Side-chain replacements in a nanobody against a DUF393 domain-containing protein

The target, a DUF393 domain-containing protein from Actinomycetota: MTSHTKTVVLLDAECTLCNKFAVFIYPRLHTDSSLQFFGLASETGVELISHLPEDLKKIDSMYLLIDGVPYVRSTAIIKCLQLMKLPYRIIGSLIYLIPKQLRDVLYDFVARKRKSIFGTTDSCIFLSFNKNGDSSTC

The starting nanobody, numbered sequentially along its chain: QVQLAESGGGLVQPGGSLRLSCSASGGDDDILGSGWYRQAPGKQRELVASIWGIKEPRTNYADSVKGRFTISRDNVEKRVYLEMNNLKPEDTAVYYCNAFIDYEFYWGQGTQVTVSS

Modelled complex:
């Protein structure tokens, strides 16, 4: 049996939209690969970001690491969809056909407005999803 | 419980070479990512080199060490290496490794590297 893919998702733990995104994708995951969520400001999240190339460290974005390979902005969303059950995996593949520049413009707009539109939260919903929640979130 | 141990530090003359080793014990999981950091007296700890990914590993280096230092990893032996060539006095520091294994970071205790005539 080959090793399972290890996937990390870094999200803004105080952002309601980010928490809703995590709640949406986690129960709908297709693959047997393990996946864990960390906050962008968490101890683990800060350390993971410190290892990234400089051009990726300064982006105001969620991060997705698949076996250590980083994805940001709209590509991270698409890759998350591609980890999910049908029909979301197909939807992710179709959205990938949209030019990256256009997708990232839409991503950046939503990211800039996420807290004013969707609000903020005090709770780290990510704790309920991780194998060891008290060591890996917020 | 995974533990990391560094070795290979010591005293070397300018222009010399050292090879640091970081050994992970106490677990079976692959090292997904690892890095070497250094801290000189009175300075903040800085990332020197990192290696990430299993099948197609990606390396990253601080500008001050590009072309002189090489990071590598052996996931069979659970070891991470830092080959340091053309050492300079400003490379003198305590060198630490960390590793991301099974969704957790682990740190070693550090090894002293001194570059002096």
């Amino acid at each position: 049996m080959t090793s399972h893919t290890k996937t990390v998702v870094l999200l803004d733990a105080e952002c309601t939209l980010c928490n809703k995104f995590a709640v949406f994708i986690y129960p709908r995951l297709h693959t047997d690969s393990s996946l864990q969520f960390f906050g962008l400001a968490s101890e683990t999240g800060v350390e993971l970001i410190s290892h990234l190339p400089e051009d990726l460290k300064k982006i105001d974005s969620m991060y997705l690491l698949i076996d250590g390979v980083p994805y940001v902005r709209s590509t991270a969303i698409i890759k998350c969809l591609q980890l999910m059950k049908l029909p979301y995996r197909i939807i992710g593949s179709l959205i990938y056909l949209i030019p990256k520049q256009l997708r990232d413009v839409l991503y950046d707009f939503v990211a800039r407005k996420r807290k004013s539109i969707f609000g903020t939260t005090d709770s780290c919903i990510f704790l309920s999803f991780n194998k060891n929640g008290d060591s890996s979130t917020c | 419980q995974v533990q990391l141990a560094e070795s290979g530090g010591g005293l070397v003359q300018p222009g010399g070479s050292l090879r640091l080793s970081c050994s992970a014990s106490g677990g079976d999981d692959d090292i997904l990512g690892s890095g070497w950091y250094r801290q000189a007296p009175g300075k903040q700890r800085e990332l020197v080199a990192s290696i990430w990914g299993i099948k197609e590993p990606r390396t990253n280096y601080a500008d001050s060490v590009k072309g002189r230092f090489t990071i590598s990893r052996d996931n069979v032996e659970k070891r991470v290496y830092l080959e340091m060539n053309n050492l300079k006095p400003e490379d003198t520091a305590v060198y630490y490794c960390n590793a991301f294994i099974d969704y957790e970071f682990y740190w070693g205790q550090g090894t002293q590297v001194t570059v002096s005539s």

All structures and binding outcomes here are a model's predictions, and none has been measured.

Q: The starting nanobody, our first reference, has no dependable pose, so its contacts are unknown. What does shortening an acidic CDR3 side chain with E104D do?

A: It is computed to be unfavorable. The pose remains uncertain, leaving no contacts to explain why.

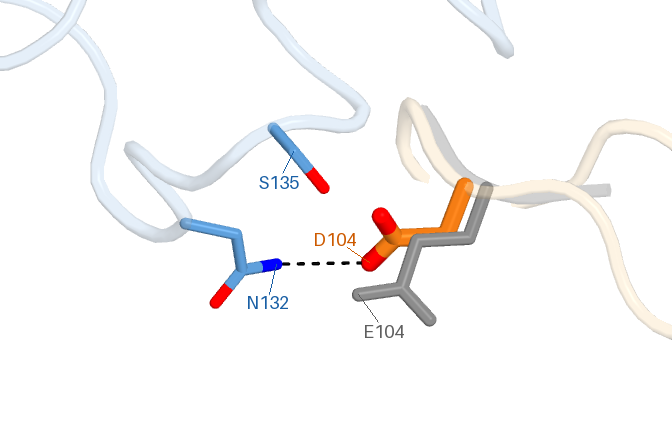
E104D near target N132 and S135, with the old side chain gray, the new one orange and target residues blue. Dashes in these pictures mark polar contacts in a single prediction; the description keeps to bonds found in a majority of the models.

Q: How do D29E, I54T and F100L, one in each CDR, fare together?

A: This candidate is less likely to bind, by the model. It also lacks a reliable pose, and the three effects cannot be separated.

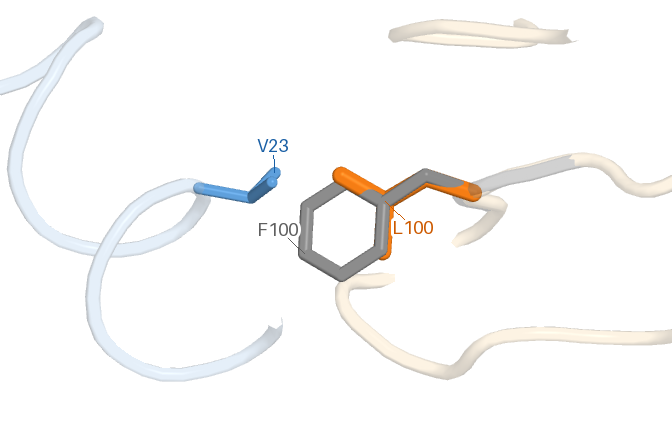
F100L near target V23, with the old binder overlaid on the new pose.

Q: What about enlarging two binder residues, with S50N in CDR2 and F105W in CDR3?

A: The pair is computed to be unfavorable, again with no trustworthy interface to interpret.

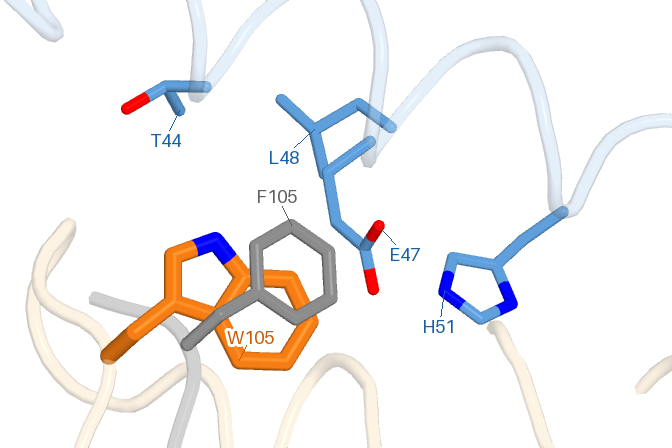
F105W with target T44, E47, L48 and H51.

Q: And the combination of D30E, S50R and F100I, spread across the CDRs?

A: By the model, binding becomes less likely. The placement is still unresolved, and the starting sequence remains the reference.

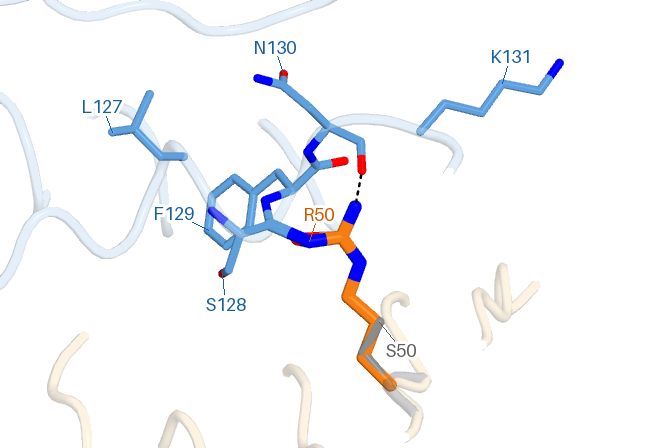
S50R with target L127 through K131, the old binder overlaid on the new pose.

Q: CDR2 residues W52 and I54 have no established partners. What happens with W52Y and I54L?

A: The candidate is more likely to bind, by the model, and becomes the reference. A credible pose appears, with binder Y52 against target L48 and H51, and binder L54 against target D67. The smaller ring or the differently branched leucine may fit this surface better, but neither can be credited alone.

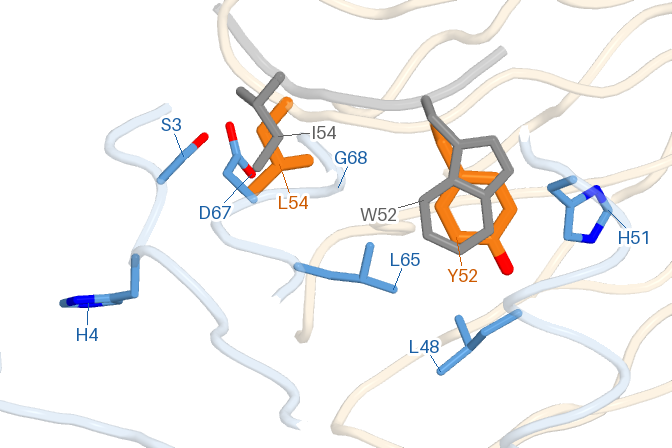
W52Y and I54L with target L48, H51, L65, D67 and G68.

Q: Binder S50 rests on target H51 and hydrogen-bonds to it. Binder Y103 lies against target K6, T7, V8, Q36 and F38, with hydrogen bonds to target S34 and the T7 backbone. What follows from S50K and Y103L?

A: They are computed to be strongly unfavorable, and the pose becomes unreliable. Leucine lacks tyrosine's flat ring and hydroxyl, while lysine may crowd target H51. Either could be responsible.

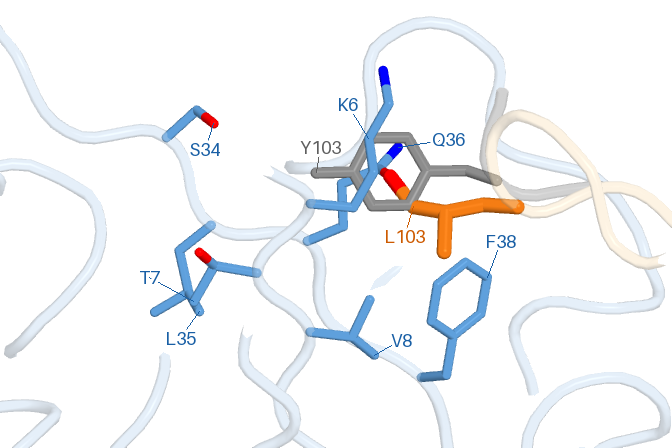
Y103L with target K6, T7, V8, S34, Q36 and F38.

Q: In this reference, binder E104 hydrogen-bonds to target N132. How does E104D fare here?

A: Binding is less likely, by the model, and confidence in the pose is lost. Aspartate may hold its charge in a less suitable spot, though the contacts say too little to be sure.

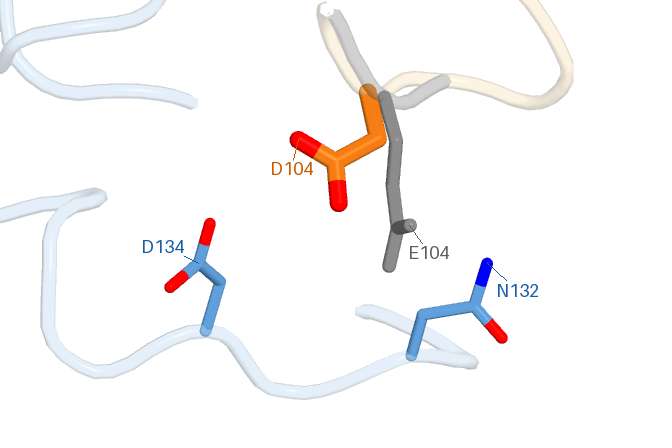
E104D with target N132 and D134.

Q: Binder S34 in CDR1 grazes target H51, and binder L54 leans on target D67. What do S34V and L54Y do?

A: The result is computed to be very unfavorable, with no convincing pose. Both replacements add bulk, so crowding at either site is plausible.

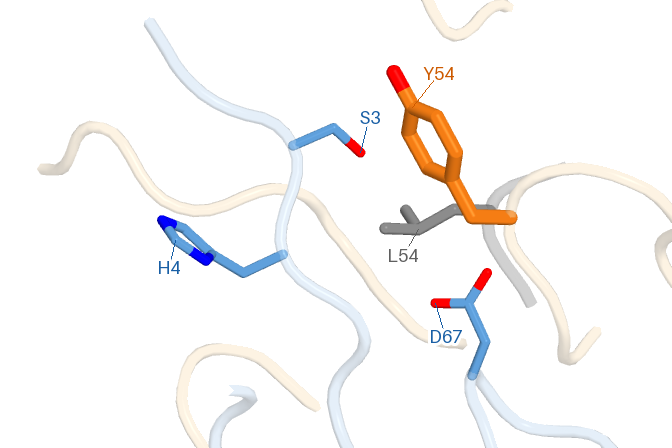
L54Y with target S3, H4 and D67.

Q: Binder D30 has no consistent partner, while binder S50 and Y52 both meet target H51, and Y52 also touches target L48. What comes of D30N, S50L and Y52T?

A: This candidate is much less likely to bind, by the model, and has no settled placement. Removing a hydrogen-bonding hydroxyl and an aromatic ring around target H51 is the likelier cause, though neither loss is isolated.

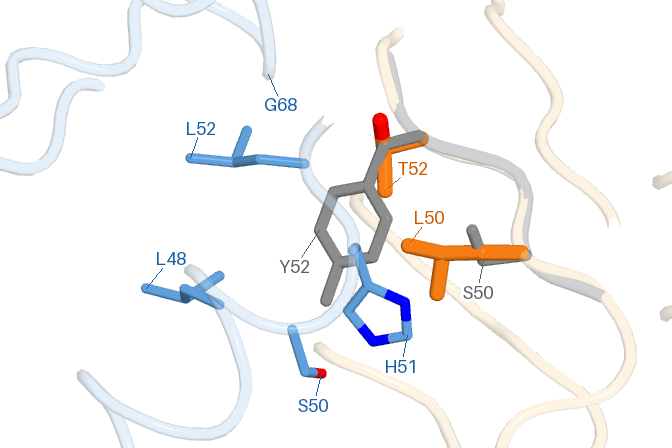
Y52T and S50L with target L48, S50, H51 and L52, the variant overlaid on the earlier pose.

Q: What if the unpartnered binder D30 alone turns hydrophobic, through D30L?

A: The replacement is computed to be about neutral, and the reference stays. Leucine finds no lasting contact either, which suggests this position lies outside the interface.

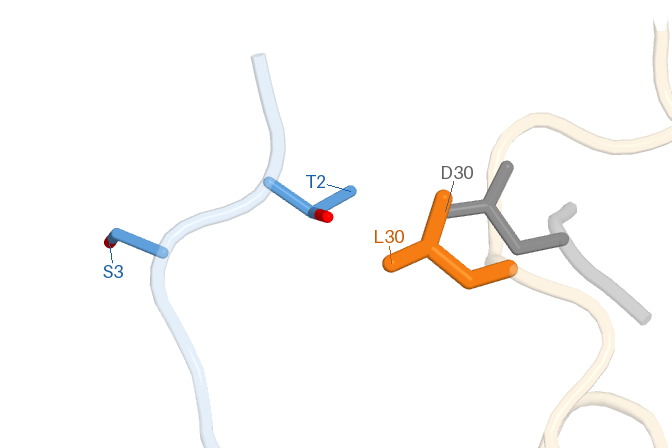
D30L near target T2 and S3.

Q: Binder G35 in CDR1 only brushes target H51. What does adding an acidic side chain with G35D do?

A: It is computed to be strongly favorable, giving a new reference. Binder D35 packs against target H51 and hydrogen-bonds to it, while binder Y37 and S50 lose their bonds to that histidine. Elsewhere, binder D29 forms a salt bridge with target K6, binder R58 meets target P53, and binder Y103 bonds to the target L35 backbone. These gains apparently outweigh placing D35 close to the similarly charged target E47.

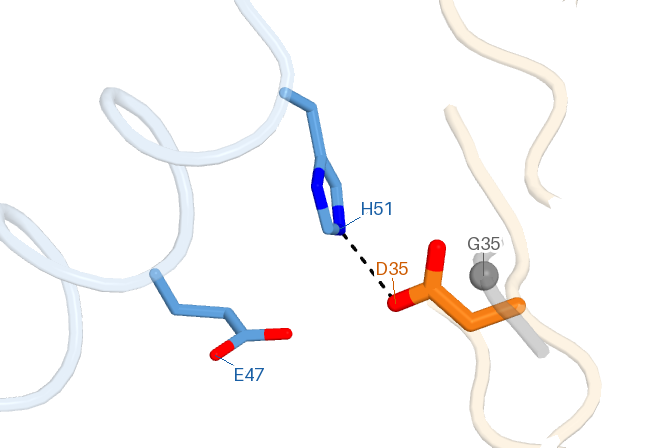
G35D with target E47 and H51.

Q: Binder D35 now sits by target H51 and E47, binder K55 has no regular partner, and binder E104 just reaches target N132. How do D35G, K55Y and E104L fare?

A: The model makes this candidate more likely to bind, and all three replacements enter the reference. Binder G35 bonds to target H51 through its backbone, and the like-charge pairing with target E47 is gone. Binder Y37 bonds to target S50 and H51, and binder L32 shifts from target G68 to K6, while binder R58 loses its hold on target P53 and G68.

Relief of repulsion may help, but aspartate beat glycine earlier, so reversal alone is a poor explanation. This candidate differs from the earlier glycine reference only by K55Y and E104L, so that pair evidently contributes. The contacts do not show how, since binder Y55 merely skims target D67 and binder L104 has no steady partner.

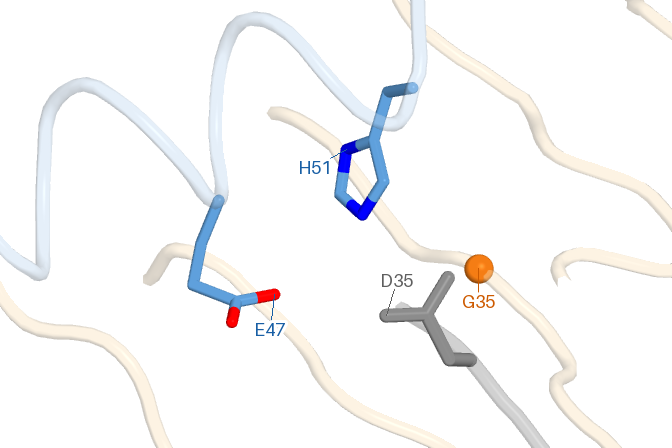
D35G with target E47 and H51.

Q: Binder N98 in CDR3 hydrogen-bonds to both target E47 and H51. What is the effect of N98Y?

A: Binding becomes less likely, by the model. Tyrosine bonds to and packs against target H51, but gives up E47, which binder Y37 picks up. Binder L47 also gains contact with H51, while binder G35 loses its bond there and binder F100 leaves target T44. The large ring probably disturbs a network that the compact amide fits.

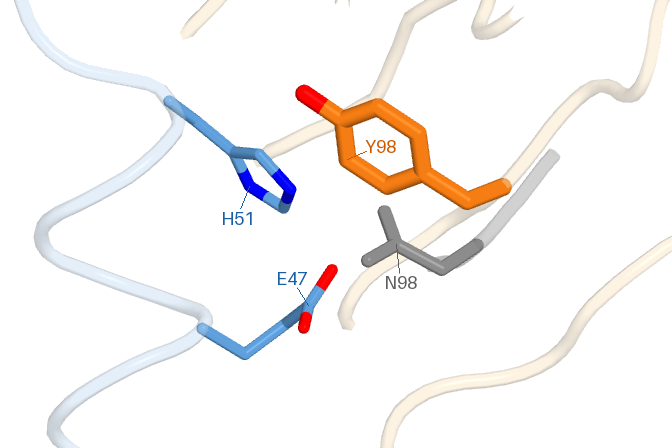
N98Y with target E47 and H51.

Q: Binder L32 lies against target K6 and D67, and binder Y103 covers target K6, V8, Q36 and F38. What happens with L32D and Y103L?

A: Together they are computed to be highly unfavorable, leaving no dependable pose. Aspartate could be repelled by target D67, and leucine cannot make tyrosine's side-chain hydrogen bonds. The blame cannot be divided.

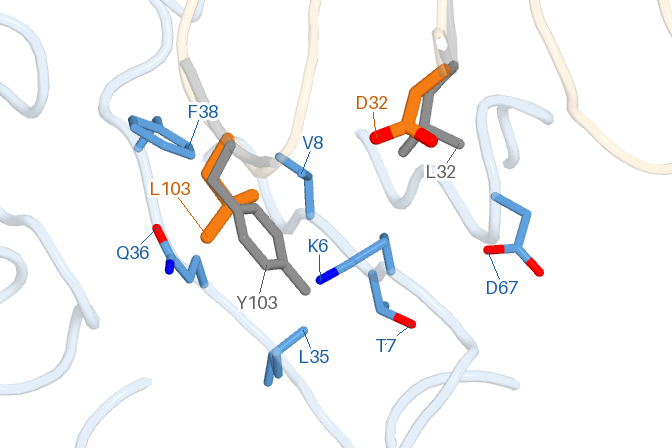
Y103L and L32D with target K6, V8, Q36, F38 and D67, the variant overlaid on the earlier pose.

Q: Binder F100 packs against target V8, T44 and L48, binder L32 touches target K6 and D67, and binder S34 grazes target H51. What about L32A, S34I and F100Y?

A: By the model, binding is far less likely, and the pose is no longer credible. Alanine removes packing surface, isoleucine may crowd target H51, and tyrosine brings a hydroxyl to a largely nonpolar patch. Any of these could contribute.

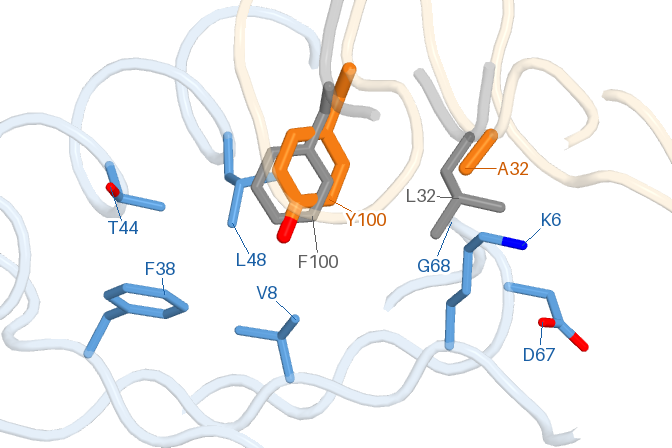
F100Y and L32A with target K6, V8, F38, T44, L48 and D67.

Q: Binder D29 lightly touches target K6, binder S50 bonds to the target H51 backbone, and binder F105 spans target T44, E47, L48 and H51. How do D29K, S50Y and F105I fare?

A: The set is computed to be unfavorable, although a pose survives. Binder K29 puts positive charge beside target K6, binder Y50 packs on H51 without the hydrogen bond, and binder I105 no longer reaches H51. Binder G35 and Y37 also lose their bonds to H51, as does binder N98 to target E47. New packing by binder L47 and Y55 seems too little to compensate.

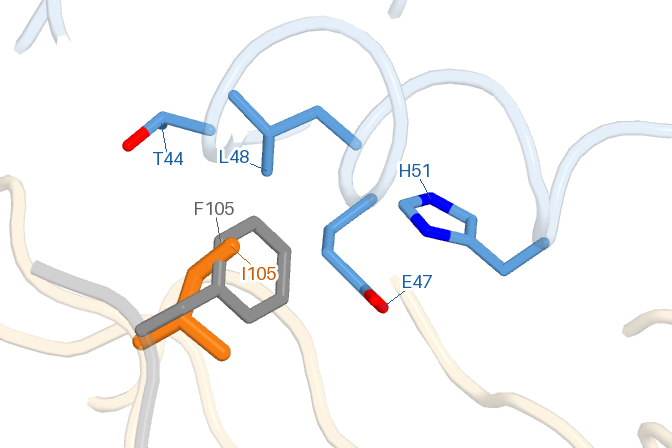
F105I with target T44, E47, L48 and H51.

Q: Binder Y103 packs across target V8, F38 and their neighbors, and bonds to target T7 and S34. What does Y103E do by itself?

A: It makes the candidate much less likely to bind, by the model, with no reliable pose. Glutamate trades the broad ring for a charge that is probably costly to bury. Because leucine also appeared only in much poorer candidates, this site likely needs tyrosine's combination of ring and hydroxyl.

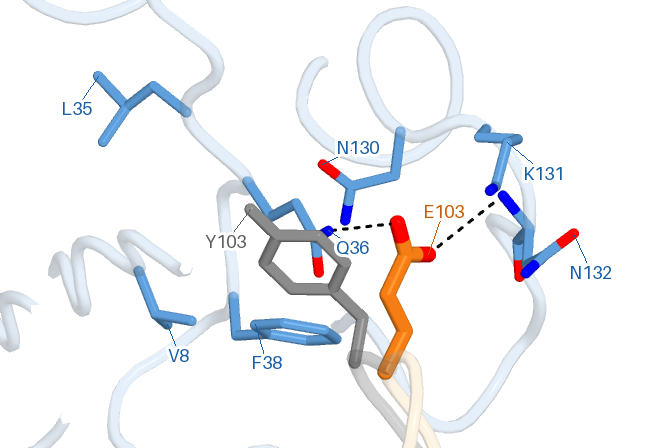
Y103E with target V8, L35, Q36, F38 and K131.

The best design carries W52Y, I54L, K55Y and E104L. It has a confident predicted interface and is far more likely to bind than the start, by the model.

Its sequence: QVQLAESGGGLVQPGGSLRLSCSASGGDDDILGSGWYRQAPGKQRELVASIYGLYEPRTNYADSVKGRFTISRDNVEKRVYLEMNNLKPEDTAVYYCNAFIDYLFYWGQGTQVTVSS

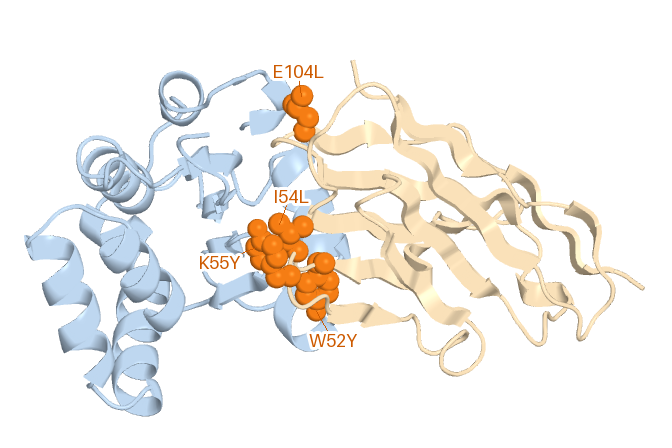
The final complex, target pale blue and binder pale orange, with side chains that differ from the start as orange spheres.

The predictions favor aromatic CDR3 side chains on the target's strands and adjacent helix. Binder Y103 has the clearest support, packing on target V8, Q36 and F38 while bonding to target T7 and S34. Binder F100 joins target V8 to T44 and L48, and binder F105 and framework W107 lie along the helix at target E47.

Around target H51, the predictions favor hydrogen-bonding partners, mostly compact ones: binder S50, N60, N98 and Y37, plus either the G35 backbone or an aspartate there. Binder Y52 adds a ring against target H51, L52, P53 and P70. At the edge, binder L32 and L54 pack on target D67, and acidic binder D102 pairs with target K6 and K131.

The clearest things to avoid, by the model, are charge in place of binder Y103, a bulky ring at binder 98 and aspartate at binder 104. Larger residues at binder 34 or 50, smaller ones at binder 32, and positive charge near target K6 also look unfavorable, though these were only tried alongside other replacements.